# Editing a minibinder against a Bacteroides HEAT repeat protein

The target was a HEAT repeat domain-containing protein from Bacteroides.

Target sequence: MDLRTQLATRFHIENIRELLHYIKEDERLREEIYRLIFDEDDIVSYQALWVCTHFSKPEVEWLTLKQDELIDAALTCPHSGKRRMLLNLLCQQQLADPPRVDLLDFCMERMVSRQEPAGVQSLCIKLAYQLTCSIPELQQELRTMLEIMEPELLVPAIRSVRKNTLKAIKAKKKKEHPNS

Starting binder sequence: HLSPEELDAINEAAYRAVLPGYSDPRDREGARQIRETFAEYDRASSLRARDPGNEAIRARVARAYGRLLDLLEEPGLRRFLIRRAILVEEARQ

Modelled complex:
Amino acid sequence: MDLRTQLATRFHIENIRELLHYIKEDERLREEIYRLIFDEDDIVSYQALWVCTHFSKPEVEWLTLKQDELIDAALTCPHSGKRRMLLNLLCQQQLADPPRVDLLDFCMERMVSRQEPAGVQSLCIKLAYQLTCSIPELQQELRTMLEIMEPELLVPAIRSVRKNTLKAIKAKKKKEHPNS
Amino acid sequence: HLSPEELDAINEAAYRAVLPGYSDPRDREGARQIRETFAEYDRASSLRARDPGNEAIRARVARAYGRLLDLLEEPGLRRFLIRRAILVEEARQ
């Protein structure tokens, strides 16, 4: 059966696991699934993204070759569910150095945007941490943005990622400057 | 370690830097309400730090923050808090 036709129907987790086994052995199938992320049919593109979020480490390393295209897609995607999955894929990757400033600006804006679902906001915080890890001035900016959030007014998902990210920032600072 | 006087000066500088009309005498009552509400938020936050499981204190923090949002709206409060955080860090160096 044609892969596009298969992805146009509703998937169960068992279907994803089966497809992932084939993807490990077939580079052409993996490339085809990646191209279907950009399909005009939202059902096809959404399900292609859903398969990709389950990639194991070798396939994630392969996806890193597509990083710029995935960033461009995330920054322009009007569908919040697809945007969440694109950001999820980027969170799994080793991000390029130097970091893309447009992605960082997007994450810093959208992590506090009430127009975004909590899942998108949470991934924006996680990505901002990864993007700023090597740049102390930018990581201090992220720390300030997180610190000014009032945790009593945050939904649990955002409260948790804020707390964990602040903890990670403090732990990294201790490793680099043990006396500070 | 900052004295109450140093924190008051920092808060004043942050207010002036980010709030249109903060220095306008005709808006004196609004400015006073913002100062008093932030002082309450700051005090309640300090009490929470010493007793983090206390639900009455947590509710007090949430009410003060909510009142600040009413007075400043979210973009204004965010700008104030960012500017204040910068000034506090500069003063500690």

All structures and binding changes described here were computed by a predictive model, not measured.

## Design 1: Ile86→Arg

The prediction was that Ile86→Arg strengthened binding over the starting design. Position 86 sat in the binder's helix 4, where neither side chain made steady contact with the target, so the contacts did not explain the gain. A positive charge may have suited a target surface rich in glutamates. The edit was kept, and this design became the reference, meaning the best so far and the base for further edits.

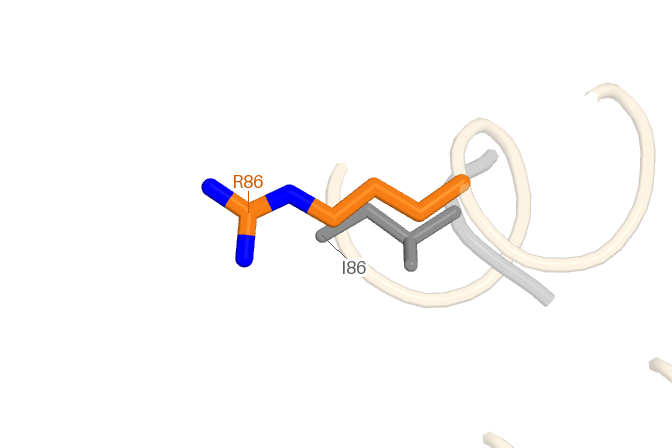
Ile86→Arg, with the old side chain gray and the new one orange; target residues, blue in these close-ups, are too distant to appear here. Dashes in these pictures mark polar contacts in a single prediction; the description keeps to bonds found in a majority of the models.

## Design 2: Arg78→Phe, Ile82→Val and Glu89→Ile

This set of helix 4 edits fell far short of the reference in predicted binding and was dropped. Binder Ile82 had packed against target Met145 and Ile148. Binder Arg78 had grazed those two and target Val112, while binder Glu89 had just reached target Lys173. The variant could not be placed on the target with confidence. The shorter valine may have loosened the hydrophobic packing, but two charges were removed along with it, so no one edit could be blamed.

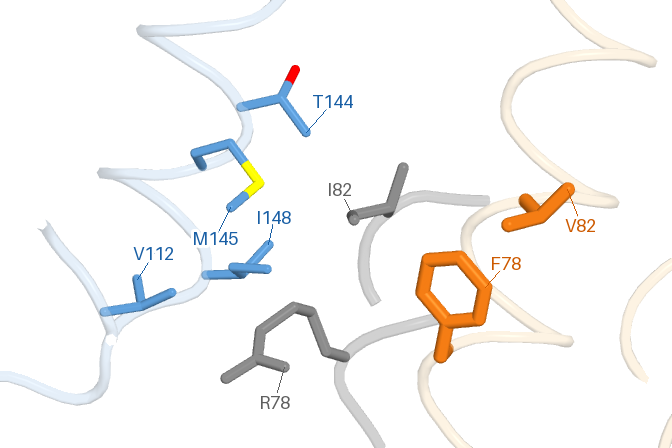
Arg78→Phe and Ile82→Val laid onto the earlier pose, beside target Val112, Thr144, Met145 and Ile148.

## Design 3: Arg48→Asn and Val61→Ser

Predicted affinity after these edits stood far below that of the reference, which stayed in place. Arg48, in the binder's helix 2, had formed salt bridges with target Glu150 and Glu152, and binder Val61 in helix 3 had lightly touched the same pair. No reliable pose emerged afterwards. Asparagine is short and neutral, so it probably could not stand in for arginine against two carboxylates, although the serine may also have contributed.

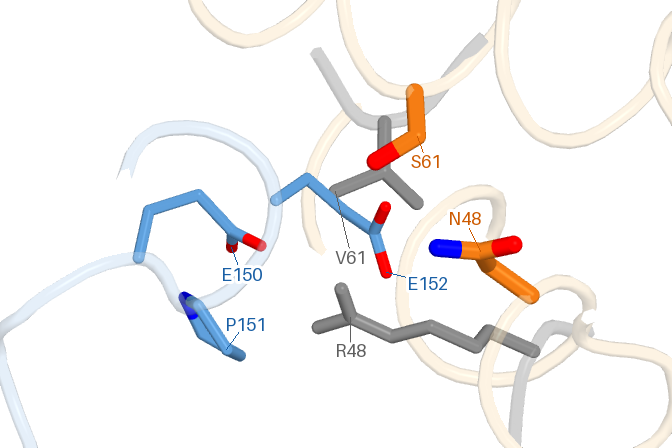
Arg48→Asn and Val61→Ser laid onto the earlier pose, near target Glu150, Pro151 and Glu152.

## Design 4: Phe38→Tyr, Glu40→Asp and Gly66→Asn

This variant was predicted to bind more tightly than the reference. Binder positions 38 and 40, in helix 2, had no steady target contact before or after. In helix 3, binder Gly66 had none either, but Asn66 brushed target Leu153. Giving that position a side chain may have helped, though the touch was light and the edit was not tested alone. All three edits went into the new reference.

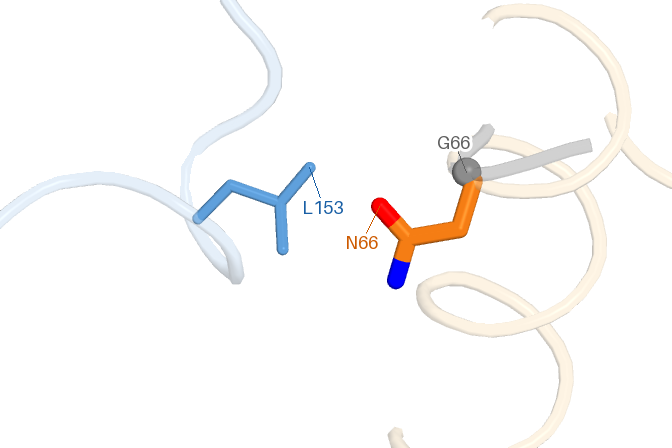
Gly66→Asn next to target Leu153.

## Design 5: Asp40→Glu, Glu73→Arg and Arg86→Ile

The model suggested that these edits left affinity lower than before, and none was kept. Binder positions 40 and 73, in helices 2 and 3, made no steady target contact in either version. Binder Arg86 had been just within reach of target Glu141. The variant adopted a different pose, with its Ile86 against target Pro99 and Ile135. A hydrophobic residue here may have favored another patch, but the new packing did not bring a better design.

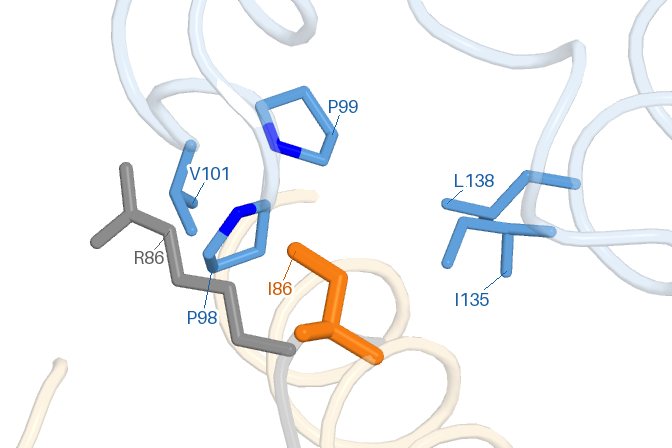
Arg86→Ile, with the old binder laid onto the new pose, near target Pro98, Pro99, Val101, Ile135 and Leu138.

## Design 6: Arg58→Pro

The Arg58→Pro variant behaved as a severely compromised binder in the prediction and was discarded. Arg58, in the binder's helix 3, had lain against target Glu152 and formed a salt bridge with it. With proline, the model found no convincing placement. Proline has no charge and cannot donate a backbone hydrogen bond, so the loss could have come from the missing salt bridge, a distorted helix or both.

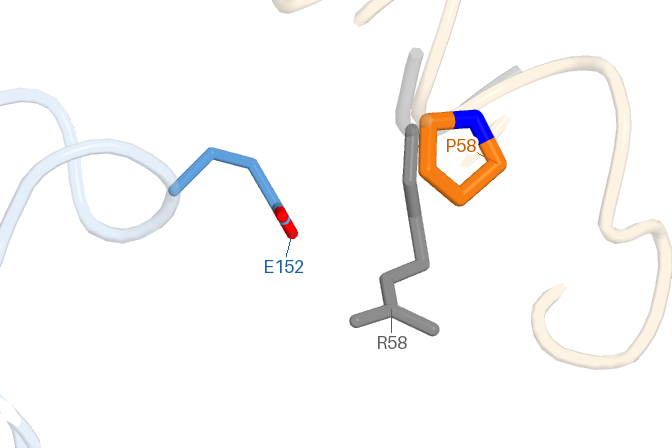
Arg58→Pro laid onto the earlier pose, beside target Glu152.

## Design 7: Arg48→Gln

Arg48→Gln was expected to weaken binding greatly, so the reference kept its arginine. That binder residue had bridged target Glu150 and Glu152, and without it the pose became uncertain. Glutamine can donate hydrogen bonds, but it is neutral and shorter than arginine. Unlike design 3, this design isolated position 48, suggesting that the acidic pair needed arginine's charge, its reach or both.

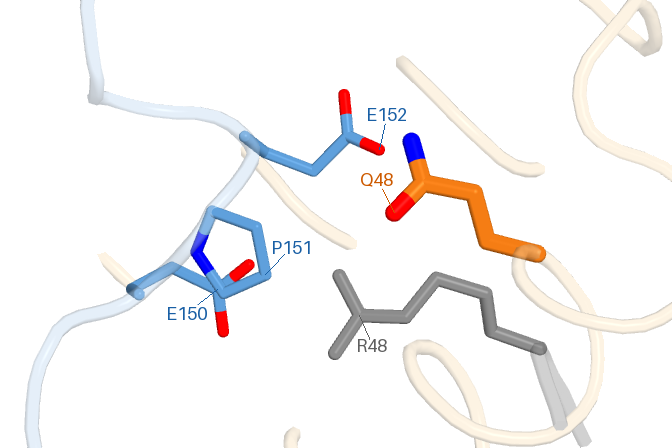
Arg48→Gln laid onto the earlier pose, with target Glu150, Pro151 and Glu152.

## Design 8: Arg48→Lys, Arg86→Ile and Glu89→Gly

In computed binding, this set underperformed the reference by a wide margin and was rejected. Besides the salt bridges from binder Arg48 to target Glu150 and Glu152, the reference had light contacts from its Arg86 to target Glu141 and its Glu89 to target Gln140. The variant had no dependable pose. Lysine kept the charge but lacked the broad guanidinium group that can engage two carboxylates. That was only one possible cause, since Arg86 was also lost and glycine tends to destabilize helices.

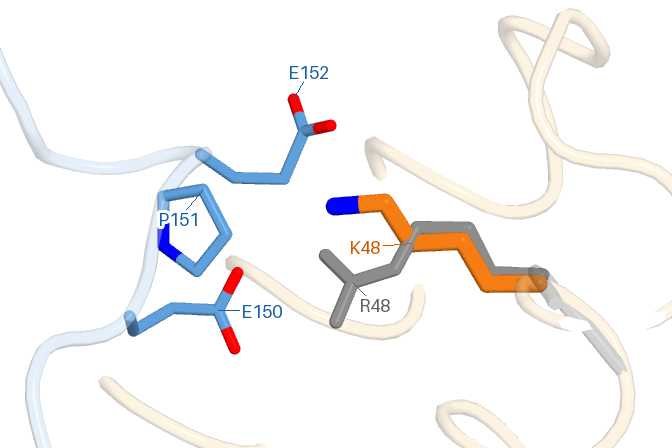
Arg48→Lys laid onto the earlier pose, by target Glu150, Pro151 and Glu152.

## Design 9: Ala39→Lys and Tyr41→Leu

Modelled affinity after these helix 2 edits lay far below that of the reference, and neither was kept. Binder position 39 made no steady target contact either way. Binder Tyr41 had both packed against and hydrogen-bonded to target Glu150, whereas Leu41, lacking the ring and hydroxyl, only skimmed it.

The pose also shifted. Binder Ala62 and Tyr65 gained packing with target Leu153 and Met149, respectively, and binder Asn66 gained a hydrogen bond to target Arg114. Meanwhile, binder Arg58 and Ile82 stopped packing against target Glu152 and Ile148, and binder Glu74 lost its salt bridge to target Arg114. Losing the tyrosine seemed the likelier cause, but the two edits were not separated.

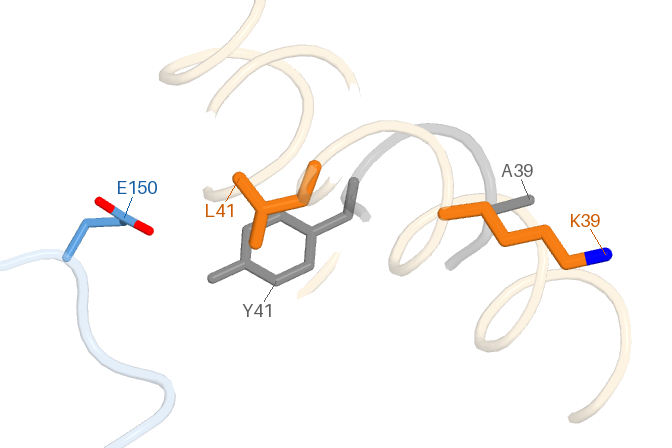
Tyr41→Leu and Ala39→Lys, with the old binder laid onto the new pose and target Glu150 drawn.

## Design 10: Leu2→Pro and Arg84→Leu

This variant was computed to bind much more tightly than the reference and replaced it. Neither binder position 2, in a loop, nor 84, in helix 4, touched the target steadily before or after. The pose shifted, however. Binder Tyr41 now packed against target Ile148 and hydrogen-bonded to its backbone, and binder Arg48 added packing against target Glu152.

The same contacts of binder Arg58, Glu74 and Ile82 were lost as in design 9, so those losses alone probably did not explain that earlier drop. The present edits may have acted indirectly through the binder's fold, and their separate shares remained unknown.

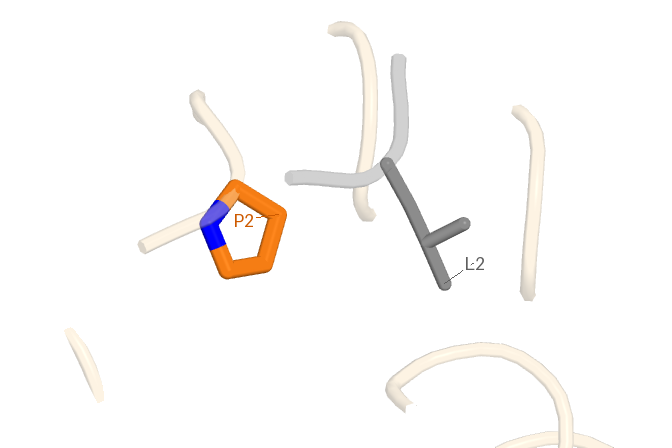
Leu2→Pro, with the old binder laid onto the new pose and no target residue near enough to draw.

## Design 11: Ala17→Glu

According to the model, Ala17→Glu left affinity about where it was, and the edit was not carried forward. Neither residue at this site in the binder's helix 1 made steady target contact. Elsewhere, binder Glu89 gained a salt bridge with target Arg143, a reminder that an added charge pair need not improve a design.

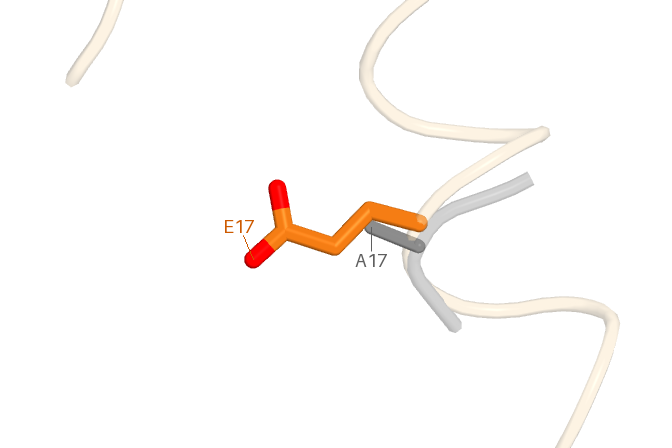
Ala17→Glu, with no target residue close enough to show.

## Design 12: Pro2→Leu and Arg86→Ile

This double reversion behaved as a much poorer binder in the model and was set aside. Binder Pro2 had no steady target contact, but binder Arg86 by now rested against target Gln140 and Thr144. The variant gave no trustworthy pose. A long, charged side chain plausibly suited those polar neighbors better than isoleucine did, although undoing the loop proline could also have mattered.

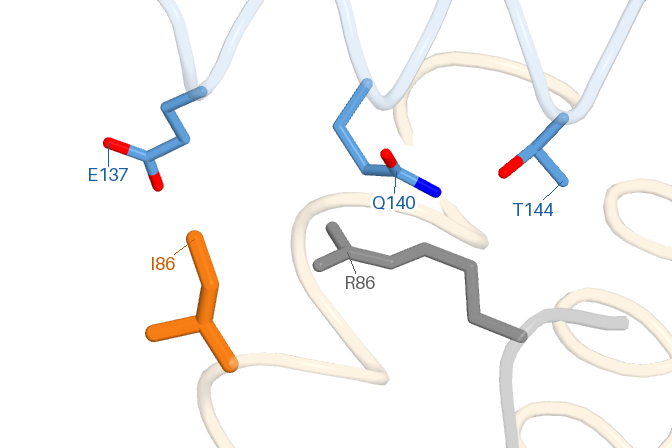
Arg86→Ile laid onto the earlier pose, near target Glu137, Gln140 and Thr144.

## Design 13: Ala62→Thr and Asn66→Asp

The prediction was that these helix 3 edits sharply weakened binding, so the reference stood. Binder Ala62 had packed against target Leu153, and binder Asn66 had hydrogen-bonded to target Arg114. Aspartate might look a natural partner for arginine, yet the variant could not be reliably positioned. The branched threonine may have crowded the target leucine, or the added charge may have been unfavorable near binder Asp70.

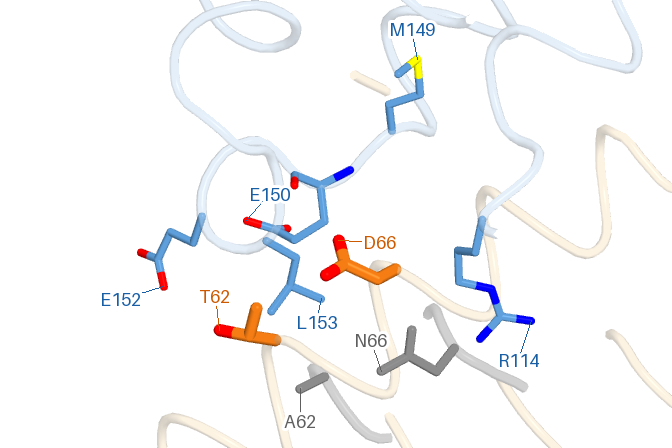
Asn66→Asp and Ala62→Thr laid onto the earlier pose, with target Arg114, Met149, Glu150, Glu152 and Leu153.

## Design 14: Arg48→Pro, Ala62→Leu and Leu69→Tyr

This set trailed the reference badly in predicted binding and was dropped. Binder Arg48 had paired with target Glu150 and Glu152, while binder Ala62 and Leu69, in helix 3, had leaned on target Leu153 and Arg114, respectively. No clear binding arrangement remained. Given design 7, losing Arg48 could have been enough, so the result said little about the larger side chains at 62 and 69.

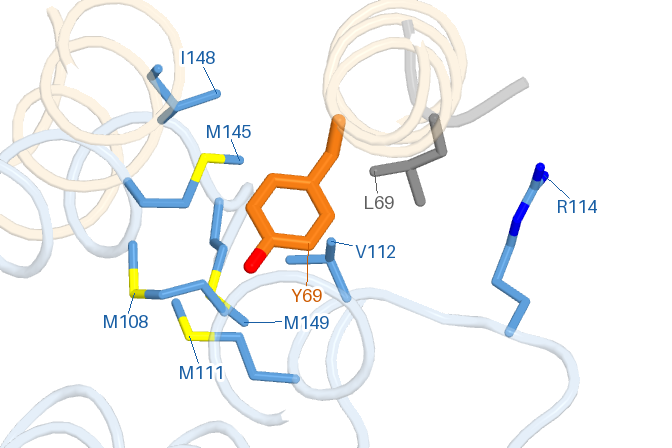
Leu69→Tyr laid onto the earlier pose, among target residues including Met108, Val112, Arg114 and Met145.

## Design 15: Ala9→Val

Computed affinity after Ala9→Val came out far below that of the reference, and alanine was retained. Ala9, in the binder's helix 1, had no steady target contact, yet the variant's placement was unreliable. The contacts offered no explanation. Valine is bulkier and less helix-friendly, so it may have disturbed the binder's own fold.

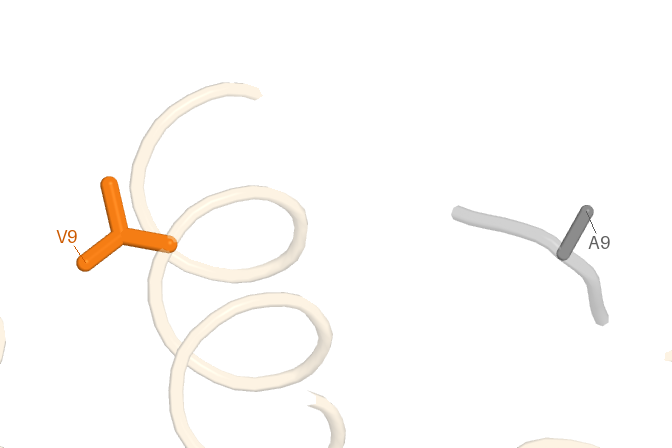
Ala9→Val laid onto the earlier pose, with no target residue within drawing range.

## Design 16: Pro75→Tyr

The Pro75→Tyr variant was predicted to hold the target more tightly and became the reference. Neither residue, at the end of the binder's helix 3, made steady target contact, so the contacts left the gain unexplained. Replacing proline may have relaxed the backbone leading into helix 4.

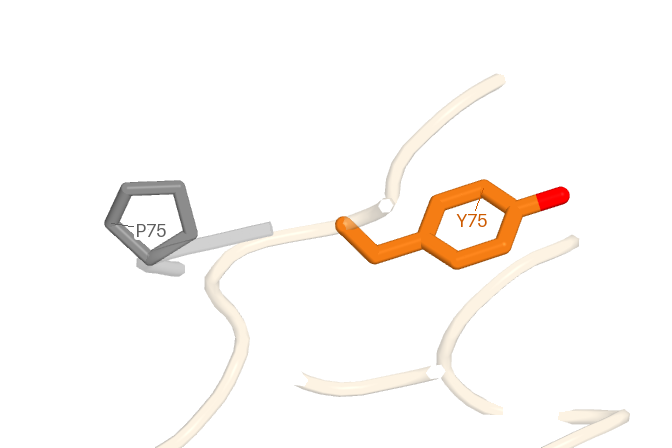
Pro75→Tyr, with the old binder laid onto the new pose and no target residue close enough to appear.

## Design 17: Arg48→Pro and Tyr65→Lys

The model suggested that these edits left affinity far lower than before, and both were rejected. Binder Arg48 had bridged target Glu150 and Glu152, and binder Tyr65, in helix 3, had spread across target Met149, Glu150 and Leu153. The variant yielded no credible pose. Lysine offered a positive charge but gave up the ring's flat packing surface, and its effect could not be separated from the loss of Arg48.

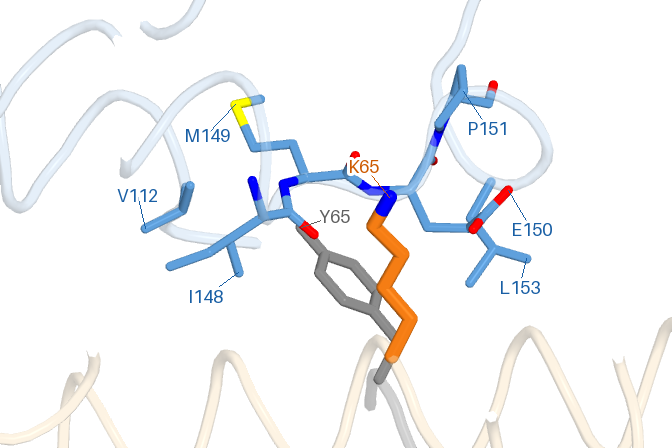
Tyr65→Lys laid onto the earlier pose, near target residues including Met149, Glu150 and Leu153.

## The final design

Design 16 was the best overall, with far stronger predicted binding than the start. It carried Leu2→Pro, Phe38→Tyr, Glu40→Asp, Gly66→Asn, Pro75→Tyr, Arg84→Leu and Ile86→Arg, and its interface was modelled with confidence.

Final binder sequence: HPSPEELDAINEAAYRAVLPGYSDPRDREGARQIRETYADYDRASSLRARDPGNEAIRARVARAYNRLLDLLEEYGLRRFLIRLARLVEEARQ

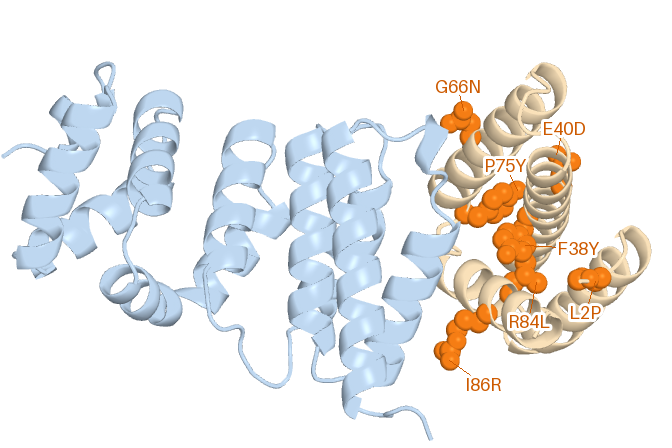
The final complex, with the target pale blue, the binder pale orange and side chains that differ from the start as orange spheres.

## What this target wanted from a binder

The predictions most clearly favored arginine facing target Glu150 and Glu152. Binder Arg48 bridged both, and binder Arg58 paired with the second. Around them, the favored design used aromatic side chains: binder Tyr41 hydrogen-bonded to target Glu150 and the backbone of target Ile148, while binder Tyr65 covered target Met149, Glu150 and Leu153. The binder's small Val61 and Ala62 completed that patch.

Target Arg114 was met by polar Asn66 and acidic Asp70 and Glu73 on the binder. Nonpolar side chains supplied packing, with binder Leu69 on target Val112 and Arg114, binder Leu81 and Ala85 on target Ile148, and binder Ile82 on target Glu141 and Thr144. Binder Arg78 and Arg79 paired with target Asp105, and binder Arg86 with target Glu137. Most of these roles rested on the modelled structure rather than on single edits.

The predictions argued against replacing binder Arg48, putting proline at 58 or putting valine at 9. With less certainty, because other edits came along, they also disfavored giving up Tyr41 or Tyr65 and enlarging Ala62. Every gain came from editing positions that had no steady target contact beforehand, so the predictions favored preserving the central contacts and exploring the rest of the binder with care.